# Side-chain swaps in a minibinder against a Rhodoluna protein

The target is an unannotated protein from Rhodoluna, possibly a single domain of it.

Target sequence: MKIARRYLGCVALVSCLPILTSPAAQAVNAPLPMLSFASPLEPPIKLINQYRQPNSDYSAGHRGVDYLAKIGQKVLSPADGQVWFSGKVVNRYLISISHAGNYLSEFEPLCSDLKKGERVSKGQEIGRVCSADASYVPHCETATCLHFSLRNSGSYLSPLVLIGELNPSRLLPLEN

Starting minibinder: QTIEAILEAFASKRLERRKGKFTAADLRPLQQSPQVRQALARMEAKGKIFFDAEEQALRAIKQ

In silico complex, binder last:
């Protein structure tokens, strides 16, 4: 997304100027984000557990958010992307999707017919919430829920940072 | 208790030999055994391992 740069010309200038006005005029606008997320669930949406940054890259914490869900509920890709992993890990099925900007989203528990390498569009059904093995410890107390995590270049962050976002300099708080 | 501890120690030792990472190819034969799956699930519940979706691997949690 490219918007900037043509507006702040001249000015006035008063003469010319060429030097000071042209370059400075183009620094006014931050670039728009290359990626924004739509919600992976259809309304109504209920957040059950918040993201909690781990103390270190490999320590305890909550590396995503949990939404209230039902078995069979559709899960939608939050953005255009390509399936990075789809399969069973230990006791549950999950899918991960690579997106522009080195983002990787992940969803569990989720049954999908998509395979690694398949392309998906924003809002496309990527699977449905499904049962995990009895040994699976759900992220929600007594409810079925969908765990949704996000990484950028290897680091976890809250996926809520990208939902509804149009301007990365204002909409990407790195806290939580 | 003791059998579970032995299986977790076995899985931990294998994971260490793989430099803290089981890829999908490493996991496929391990997940065929229900006992090994349960050991891995317990390790994950204890926060000793997690699934790294980018590398498509179970990774050790380190302090």
């Amino acid at each position: 997304m490219k918007i900037a740069r043509r507006y702040l010309g001249c000015v006035a200038l008063v003469s010319c100027l060429p030097i000071l006005t042209s370059p400075a005029a183009q620094a006014v606008n931050a670039p728009l984000p290359m990626l924004s997320f739509a919600s992976p669930l259809e309304p109504p949406i209920k957040l059950i557990n918040q993201y909690r940054q781990p103390n270190s890259d490999y320590s305890a914490g909550h590396r995503g958010v949990d939404y209230l869900a039902k078995i069979g509920q559709k899960v939608l890709s939050p953005a255009d992307g390509q399936v990075w992993f789809s399969g069973k890990v230990v006791n549950r099925y999950l899918i991960s999707i690579s997106h522009a900007g080195n983002y990787l989203s992940e969803f569990e528990p989720l049954c999908s017919d998509l395979k690694k390498g398949e392309r998906v569009s924003k809002g496309q059904e990527i699977g449905r919430v499904c049962s995990a093995d009895a040994s699976y410890v759900p992220h929600c107390e007594t409810a079925t829920c969908l765990h949704f995590s996000l990484r950028n270049s290897g680091s976890y962050l809250s996926p809520l940072v990208l939902i509804g976002e149009l301007n990365p300099s204002r909409l990407l708080p790195l806290e939580n | 208790q003791t059998i579970e501890a032995i299986l977790e120690a076995f899985a931990s030792k294998r994971l260490e030999r793989r430099k803290g990472k089981f890829t999908a190819a490493d996991l496929r034969p391990l997940q065929q055994s229900p006992q090994v799956r349960q050991a891995l699930a317990r390790m994950e519940a204890k926060g000793k391992i997690f699934f790294d979706a980018e590398e498509q691997a179970l990774r050790a949690i380190k302090q």

Every structure here, and every gain, loss or tie, is computed rather than measured.

## Step 1: F50W

The binder's Phe50, in strand 2, rests against the target's Tyr58 and Tyr156. With tryptophan there, predicted affinity decreases, and the starting design remains the incumbent, the best so far. The variant cannot be placed reliably on the target; perhaps the larger ring fits poorly in these surroundings.

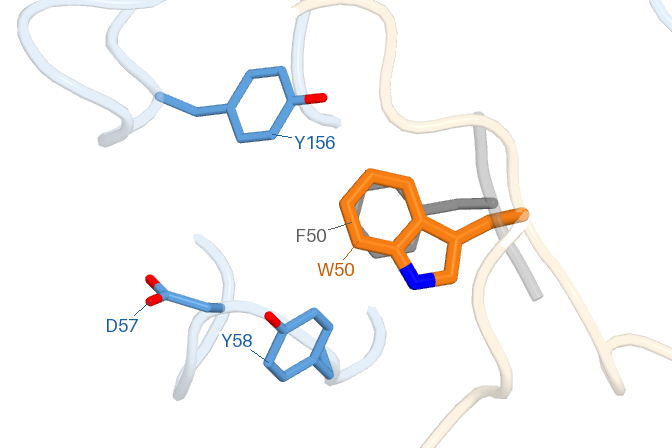
F50W near the target's Asp57, Tyr58 and Tyr156, with the old side chain gray, the new one orange and target residues blue. Each close-up shows one of several predicted models, with close polar atoms joined by dashes; the text follows the consensus of the predictions, so the two can differ.

## Step 2: F51Q, I61Y and K62Y

Binder Phe51, in strand 2, sits against target Phe85, Val89 and Leu94. In a binder loop, Ile61 leans on target Tyr58, which Lys62 only grazes. The triple swap comes out behind in the prediction, with no dependable pose. Polar glutamine may suit the hydrophobic patch poorly, but the three effects cannot be separated.

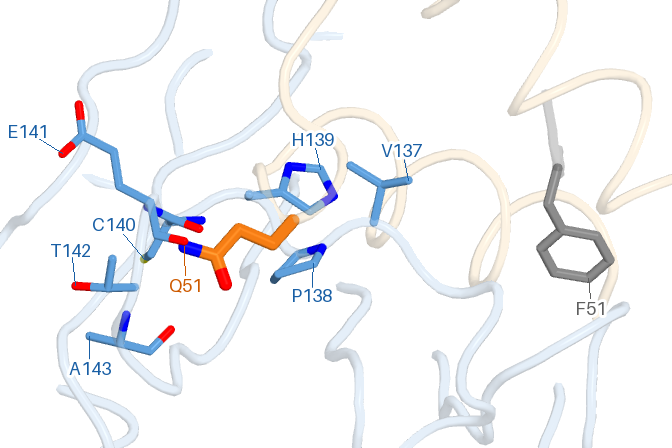
F51Q, overlaid on the earlier design's pose, with target residues Val137 through Ala143.

## Step 3: F50N

Small, polar asparagine replaces the binder ring that meets target Tyr58 and Tyr156. Predicted affinity decreases. The binder's placement becomes uncertain, plausibly because an amide offers the tyrosines much less surface to rest against.

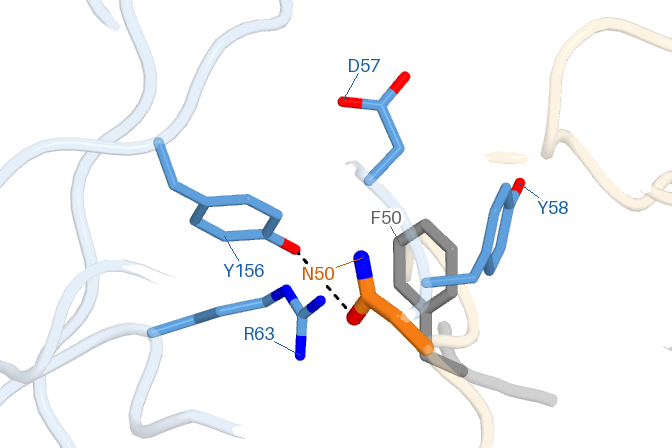
F50N beside target Asp57, Tyr58, Arg63 and Tyr156.

## Step 4: R37F, A53F and R59Y

Binder Arg37, in helix 3, brushes target Val90 and Asp133, and binder Arg59, in strand 3, brushes target Tyr58. The binder's loop residue Ala53 touches target Glu106 and makes a backbone hydrogen bond to target Trp84.

This aromatic trio comes out behind the incumbent in the prediction and yields no trustworthy complex. Crowding at position 53 is one possible cause, although losing the arginines could also matter.

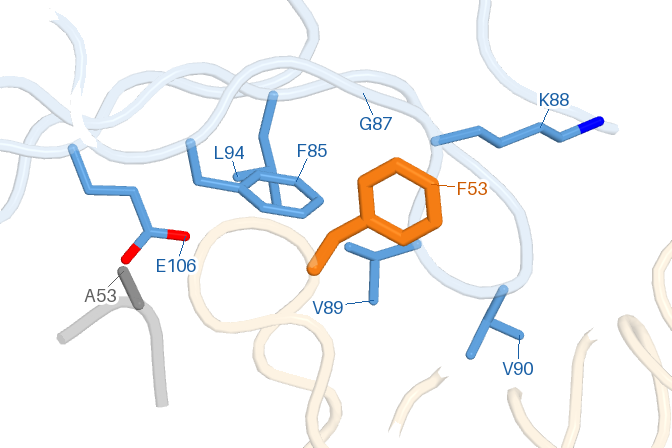
A53F, superposed on the earlier pose, with target residues including Phe85, Val89, Leu94 and Glu106.

## Step 5: I6A

Ile6, in the binder's helix 1, has no lasting contact with the target. Trimming it to alanine leaves predicted affinity about the same, and the swap is not kept. Alanine makes no steady contact either, which probably explains the tie.

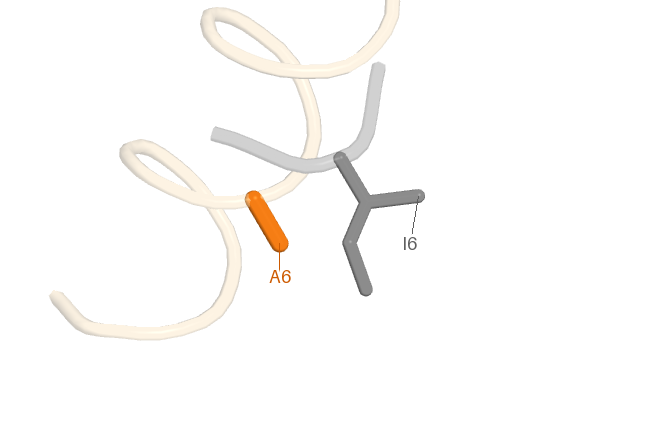
I6A, with no target residue near enough to draw.

## Step 6: E54Q

The binder's loop residue Glu54 forms a salt bridge with target Arg151, lies against Leu104 and makes a backbone hydrogen bond to Trp84. Glutamine keeps its shape but removes its charge. Predicted affinity decreases, and no clear pose emerges. Since little else changes, the charge pairing is likely to be important.

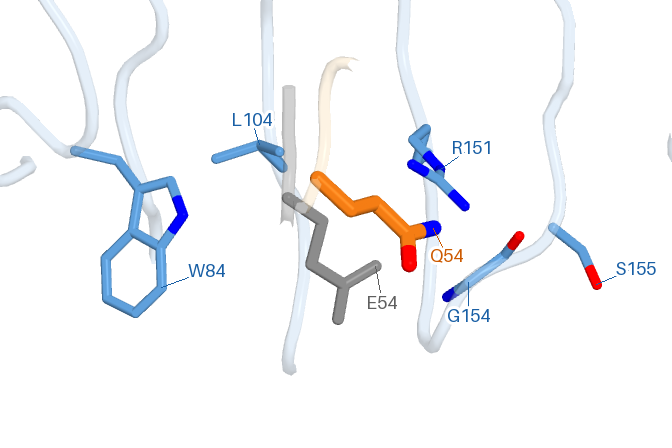
E54Q, laid onto the earlier pose, with target residues including Trp84, Leu104 and Arg151.

## Step 7: D26E

Asp26, in the binder's helix 2, makes no steady target contact, and glutamate lengthens it by one carbon. The variant comes out ahead in the prediction and becomes the incumbent.

Glu26 has no steady partner either, but contacts appear nearby. Binder Ala24 now meets target Phe85, while binder Gln31 touches target Val89 and hydrogen-bonds to the backbone of target Lys88. Glutamate favors helices more than aspartate does, so it may help indirectly by settling helix 2.

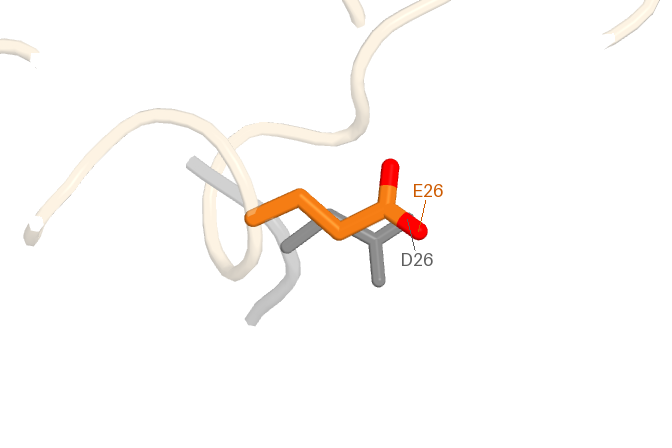
D26E, with no target residue within drawing range.

## Step 8: A60Y

Binder Ala60, in strand 3, only skims target Tyr58. With tyrosine in its place, predicted affinity decreases sharply. There is no reliable pose to explain why, though a large ring may not fit where a methyl group did.

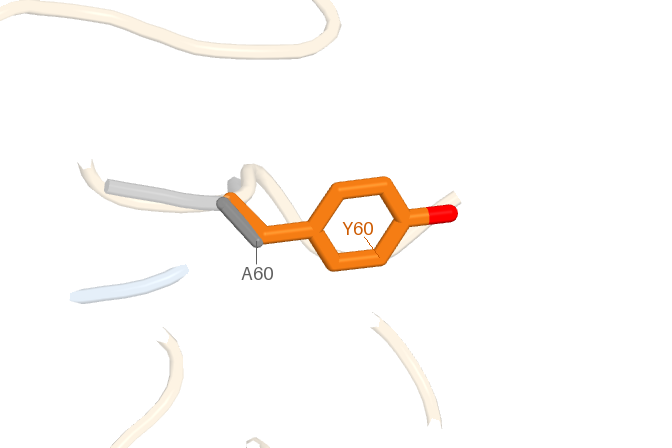
A60Y, with no target residue close enough to show.

## Step 9: F51Y

This swap adds a hydroxyl to the binder ring lying against target Phe85, Val89 and Leu94. The design comes out far behind in the prediction, its placement unresolved. Burying a hydroxyl without a hydrogen-bond partner is costly, so this patch probably prefers a nonpolar side chain, a reading that also fits the glutamine in step 2.

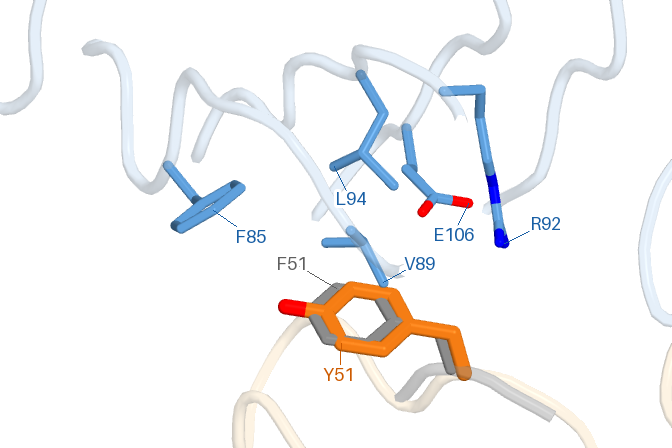
F51Y among target Phe85, Val89, Arg92, Leu94 and Glu106.

## Step 10: F50W

In the incumbent carrying Glu26, binder Phe50 contacts target Tyr58, Arg63 and Tyr156. Tryptophan brings a large decrease in predicted affinity and leaves no credible pose. As in step 1, enlarging an already well-seated ring may disturb its fit.

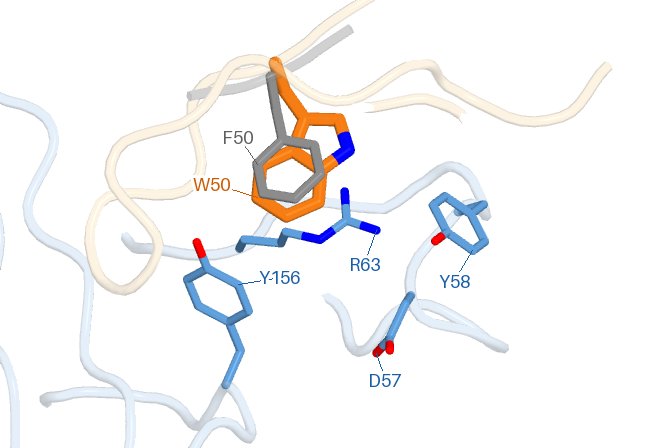
F50W with target Asp57, Tyr58, Arg63 and Tyr156.

## Step 11: A11I, Q56P and I61V

Binder Ala11, in helix 1, has no steady target partner. In the binder's loops, Gln56 lies against target Trp84 and Phe85 and hydrogen-bonds to the Trp84 backbone, while Ile61 now touches target Ser59. Predicted affinity increases greatly, and all three swaps enter the incumbent.

Pro56 keeps the contact with target Phe85, Val61 meets target Tyr58, and Ile11 makes no steady contact. The backbone hydrogen bond of binder Ala53 moves from target Trp84 to Ser96. Binder Gln31 stops resting on target Val90, and binder Phe50 on target Arg63. Proline may stiffen its loop in a favorable shape, but no swap can be credited alone.

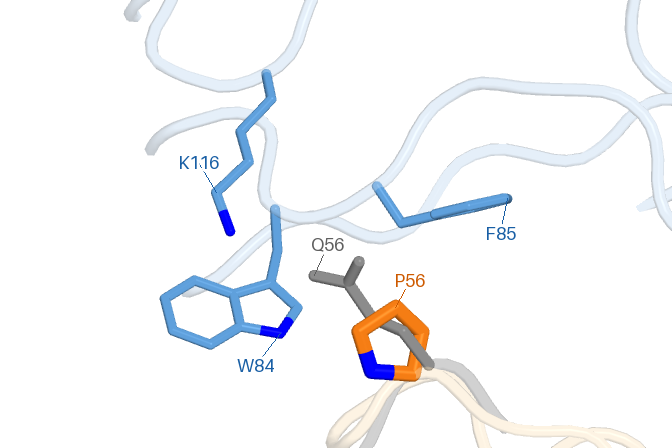
Q56P near target Trp84, Phe85 and Lys116.

## Step 12: F50W

In this incumbent, binder Phe50 only grazes target Arg63 and Tyr156. Tryptophan comes out ahead in the prediction and is carried forward.

Trp50 settles against target Asp57 and Tyr58. The swaps of step 11 seem to have loosened this site, so that a larger ring restores contact where it may previously have crowded. A swap's value can depend on the rest of the sequence.

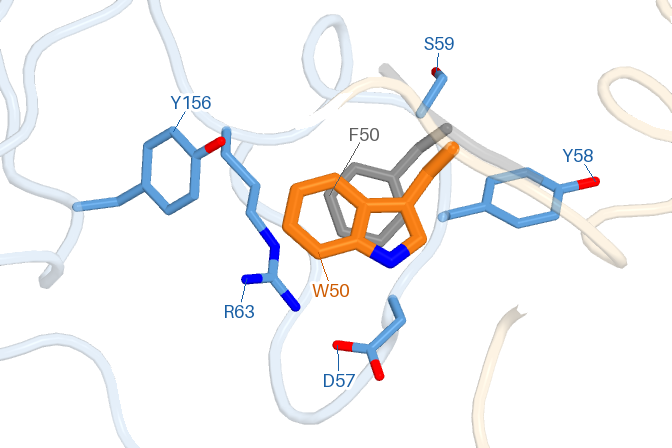
F50W alongside target Asp57, Tyr58, Ser59, Arg63 and Tyr156.

## Step 13: K46E, W50Y and E54P

Binder Lys46, in helix 3, has no steady target contact. Binder Trp50 meets target Asp57 and Tyr58, and binder Glu54 engages target Trp84, Leu104 and Arg151. Predicted affinity decreases steeply, and the pose is uncertain. Proline has neither a charge to pair with Arg151 nor a backbone NH, making it a plausible cause, though the other swaps may contribute.

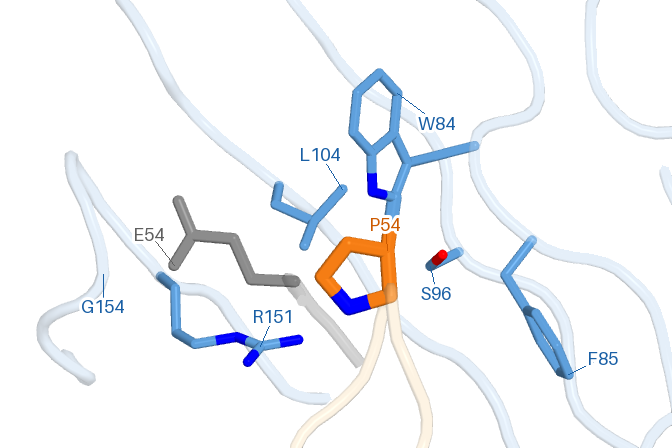
E54P with target residues including Trp84, Leu104 and Arg151.

## Step 14: Q31F

From helix 2, binder Gln31 hydrogen-bonds to the target backbone at Lys88 and Val90. The phenylalanine variant comes out far behind in the prediction and cannot be positioned with confidence. Its ring cannot replace the amide's hydrogen bonds, which likely accounts for the loss.

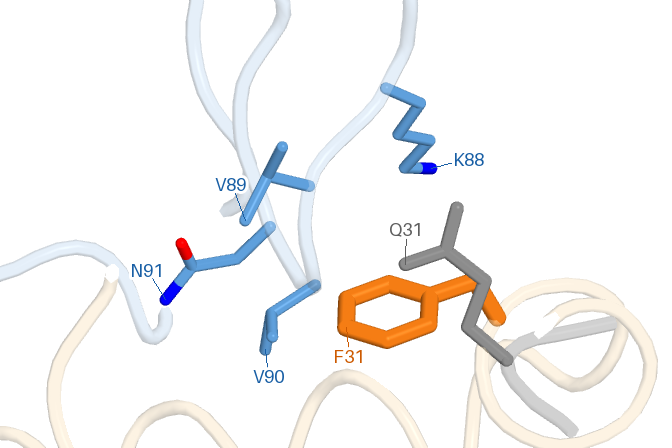
Q31F, overlaid on the earlier pose, with target Lys88, Val89, Val90 and Asn91.

## Step 15: L7I, R14T and A39V

The binder's Leu7 and Arg14, in helix 1, and Ala39, in helix 3, all lack lasting target contacts. The variant comes out about level in the prediction, so the incumbent stays. The new residues do not engage the target either, suggesting some tolerance away from the interface.

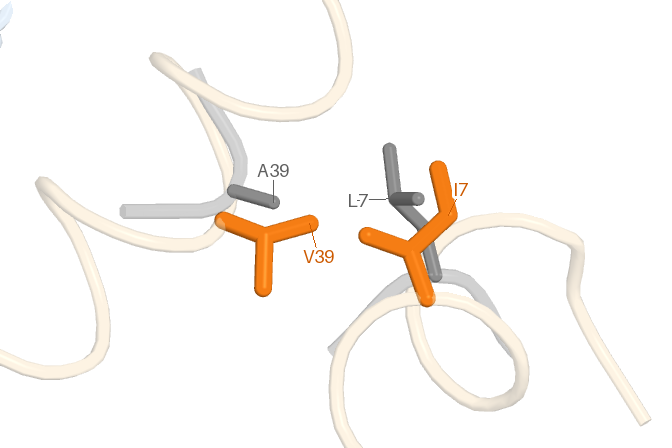
L7I and A39V, with no target residue near enough to appear.

## Step 16: A53L

In its loop, binder Ala53 touches target Glu106 and makes a backbone hydrogen bond to target Ser96. With leucine, predicted affinity decreases, and the swap is dropped.

Leu53 contacts target Glu106 and Arg151, and its backbone bonds to Trp84 instead. Binder Gln31 and Leu58 gain contacts with target Val89 and Val90 respectively, and binder Arg37 forms a salt bridge with target Asp133. However, binder Asp52 loses its salt bridge to target Arg151, and binder Glu54 leaves target Leu104. The extra bulk appears to displace interactions worth more than those it adds.

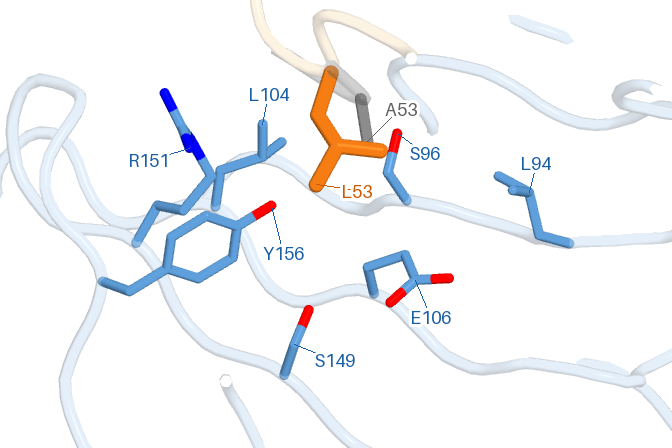
A53L among target residues including Ser96, Leu104, Glu106 and Arg151.

## The resulting design

The best design comes from step 12 and carries A11I, D26E, F50W, Q56P and I61V. It comes out far ahead of the start in the prediction, with a confidently modelled interface.

Final sequence: QTIEAILEAFISKRLERRKGKFTAAELRPLQQSPQVRQALARMEAKGKIWFDAEEPALRAVKQ

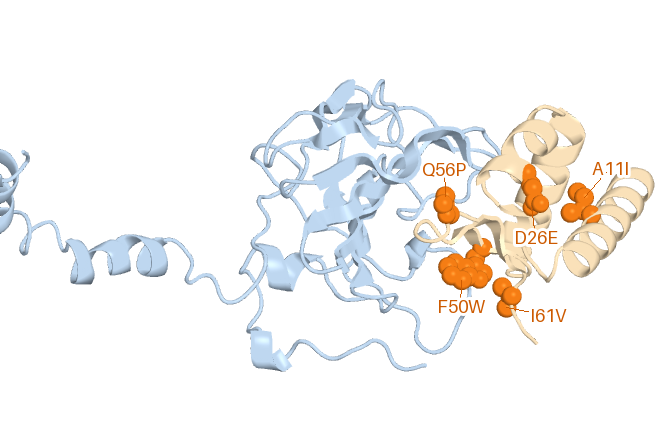
The whole final complex, with the target pale blue, the binder pale orange and side chains that differ from the start as orange spheres.

## What this target wants from a binder

The predictions favor a nonpolar ring at binder position 51, against target Phe85, Val89 and Leu94. They also favor acidic residues at 52 and 54 to pair with target Arg151, a small residue at 53, and a hydrogen-bonding amide at 31 for the target backbone at Lys88 and Val90. Binder Leu40 meets target Val90 and binder Glu44 pairs with target Arg92, although these, like Asp52, are never swapped.

Binder position 50 appears to need an aromatic ring near target Tyr58, with tryptophan preferred only once Ile11, Pro56 and Val61 are present. That trio is favored as a group, and Glu26 seems to help indirectly.

The predictions argue against polarity at 51, loss of charge at 54, asparagine at 50, phenylalanine at 31, and bulky side chains at 53 or 60.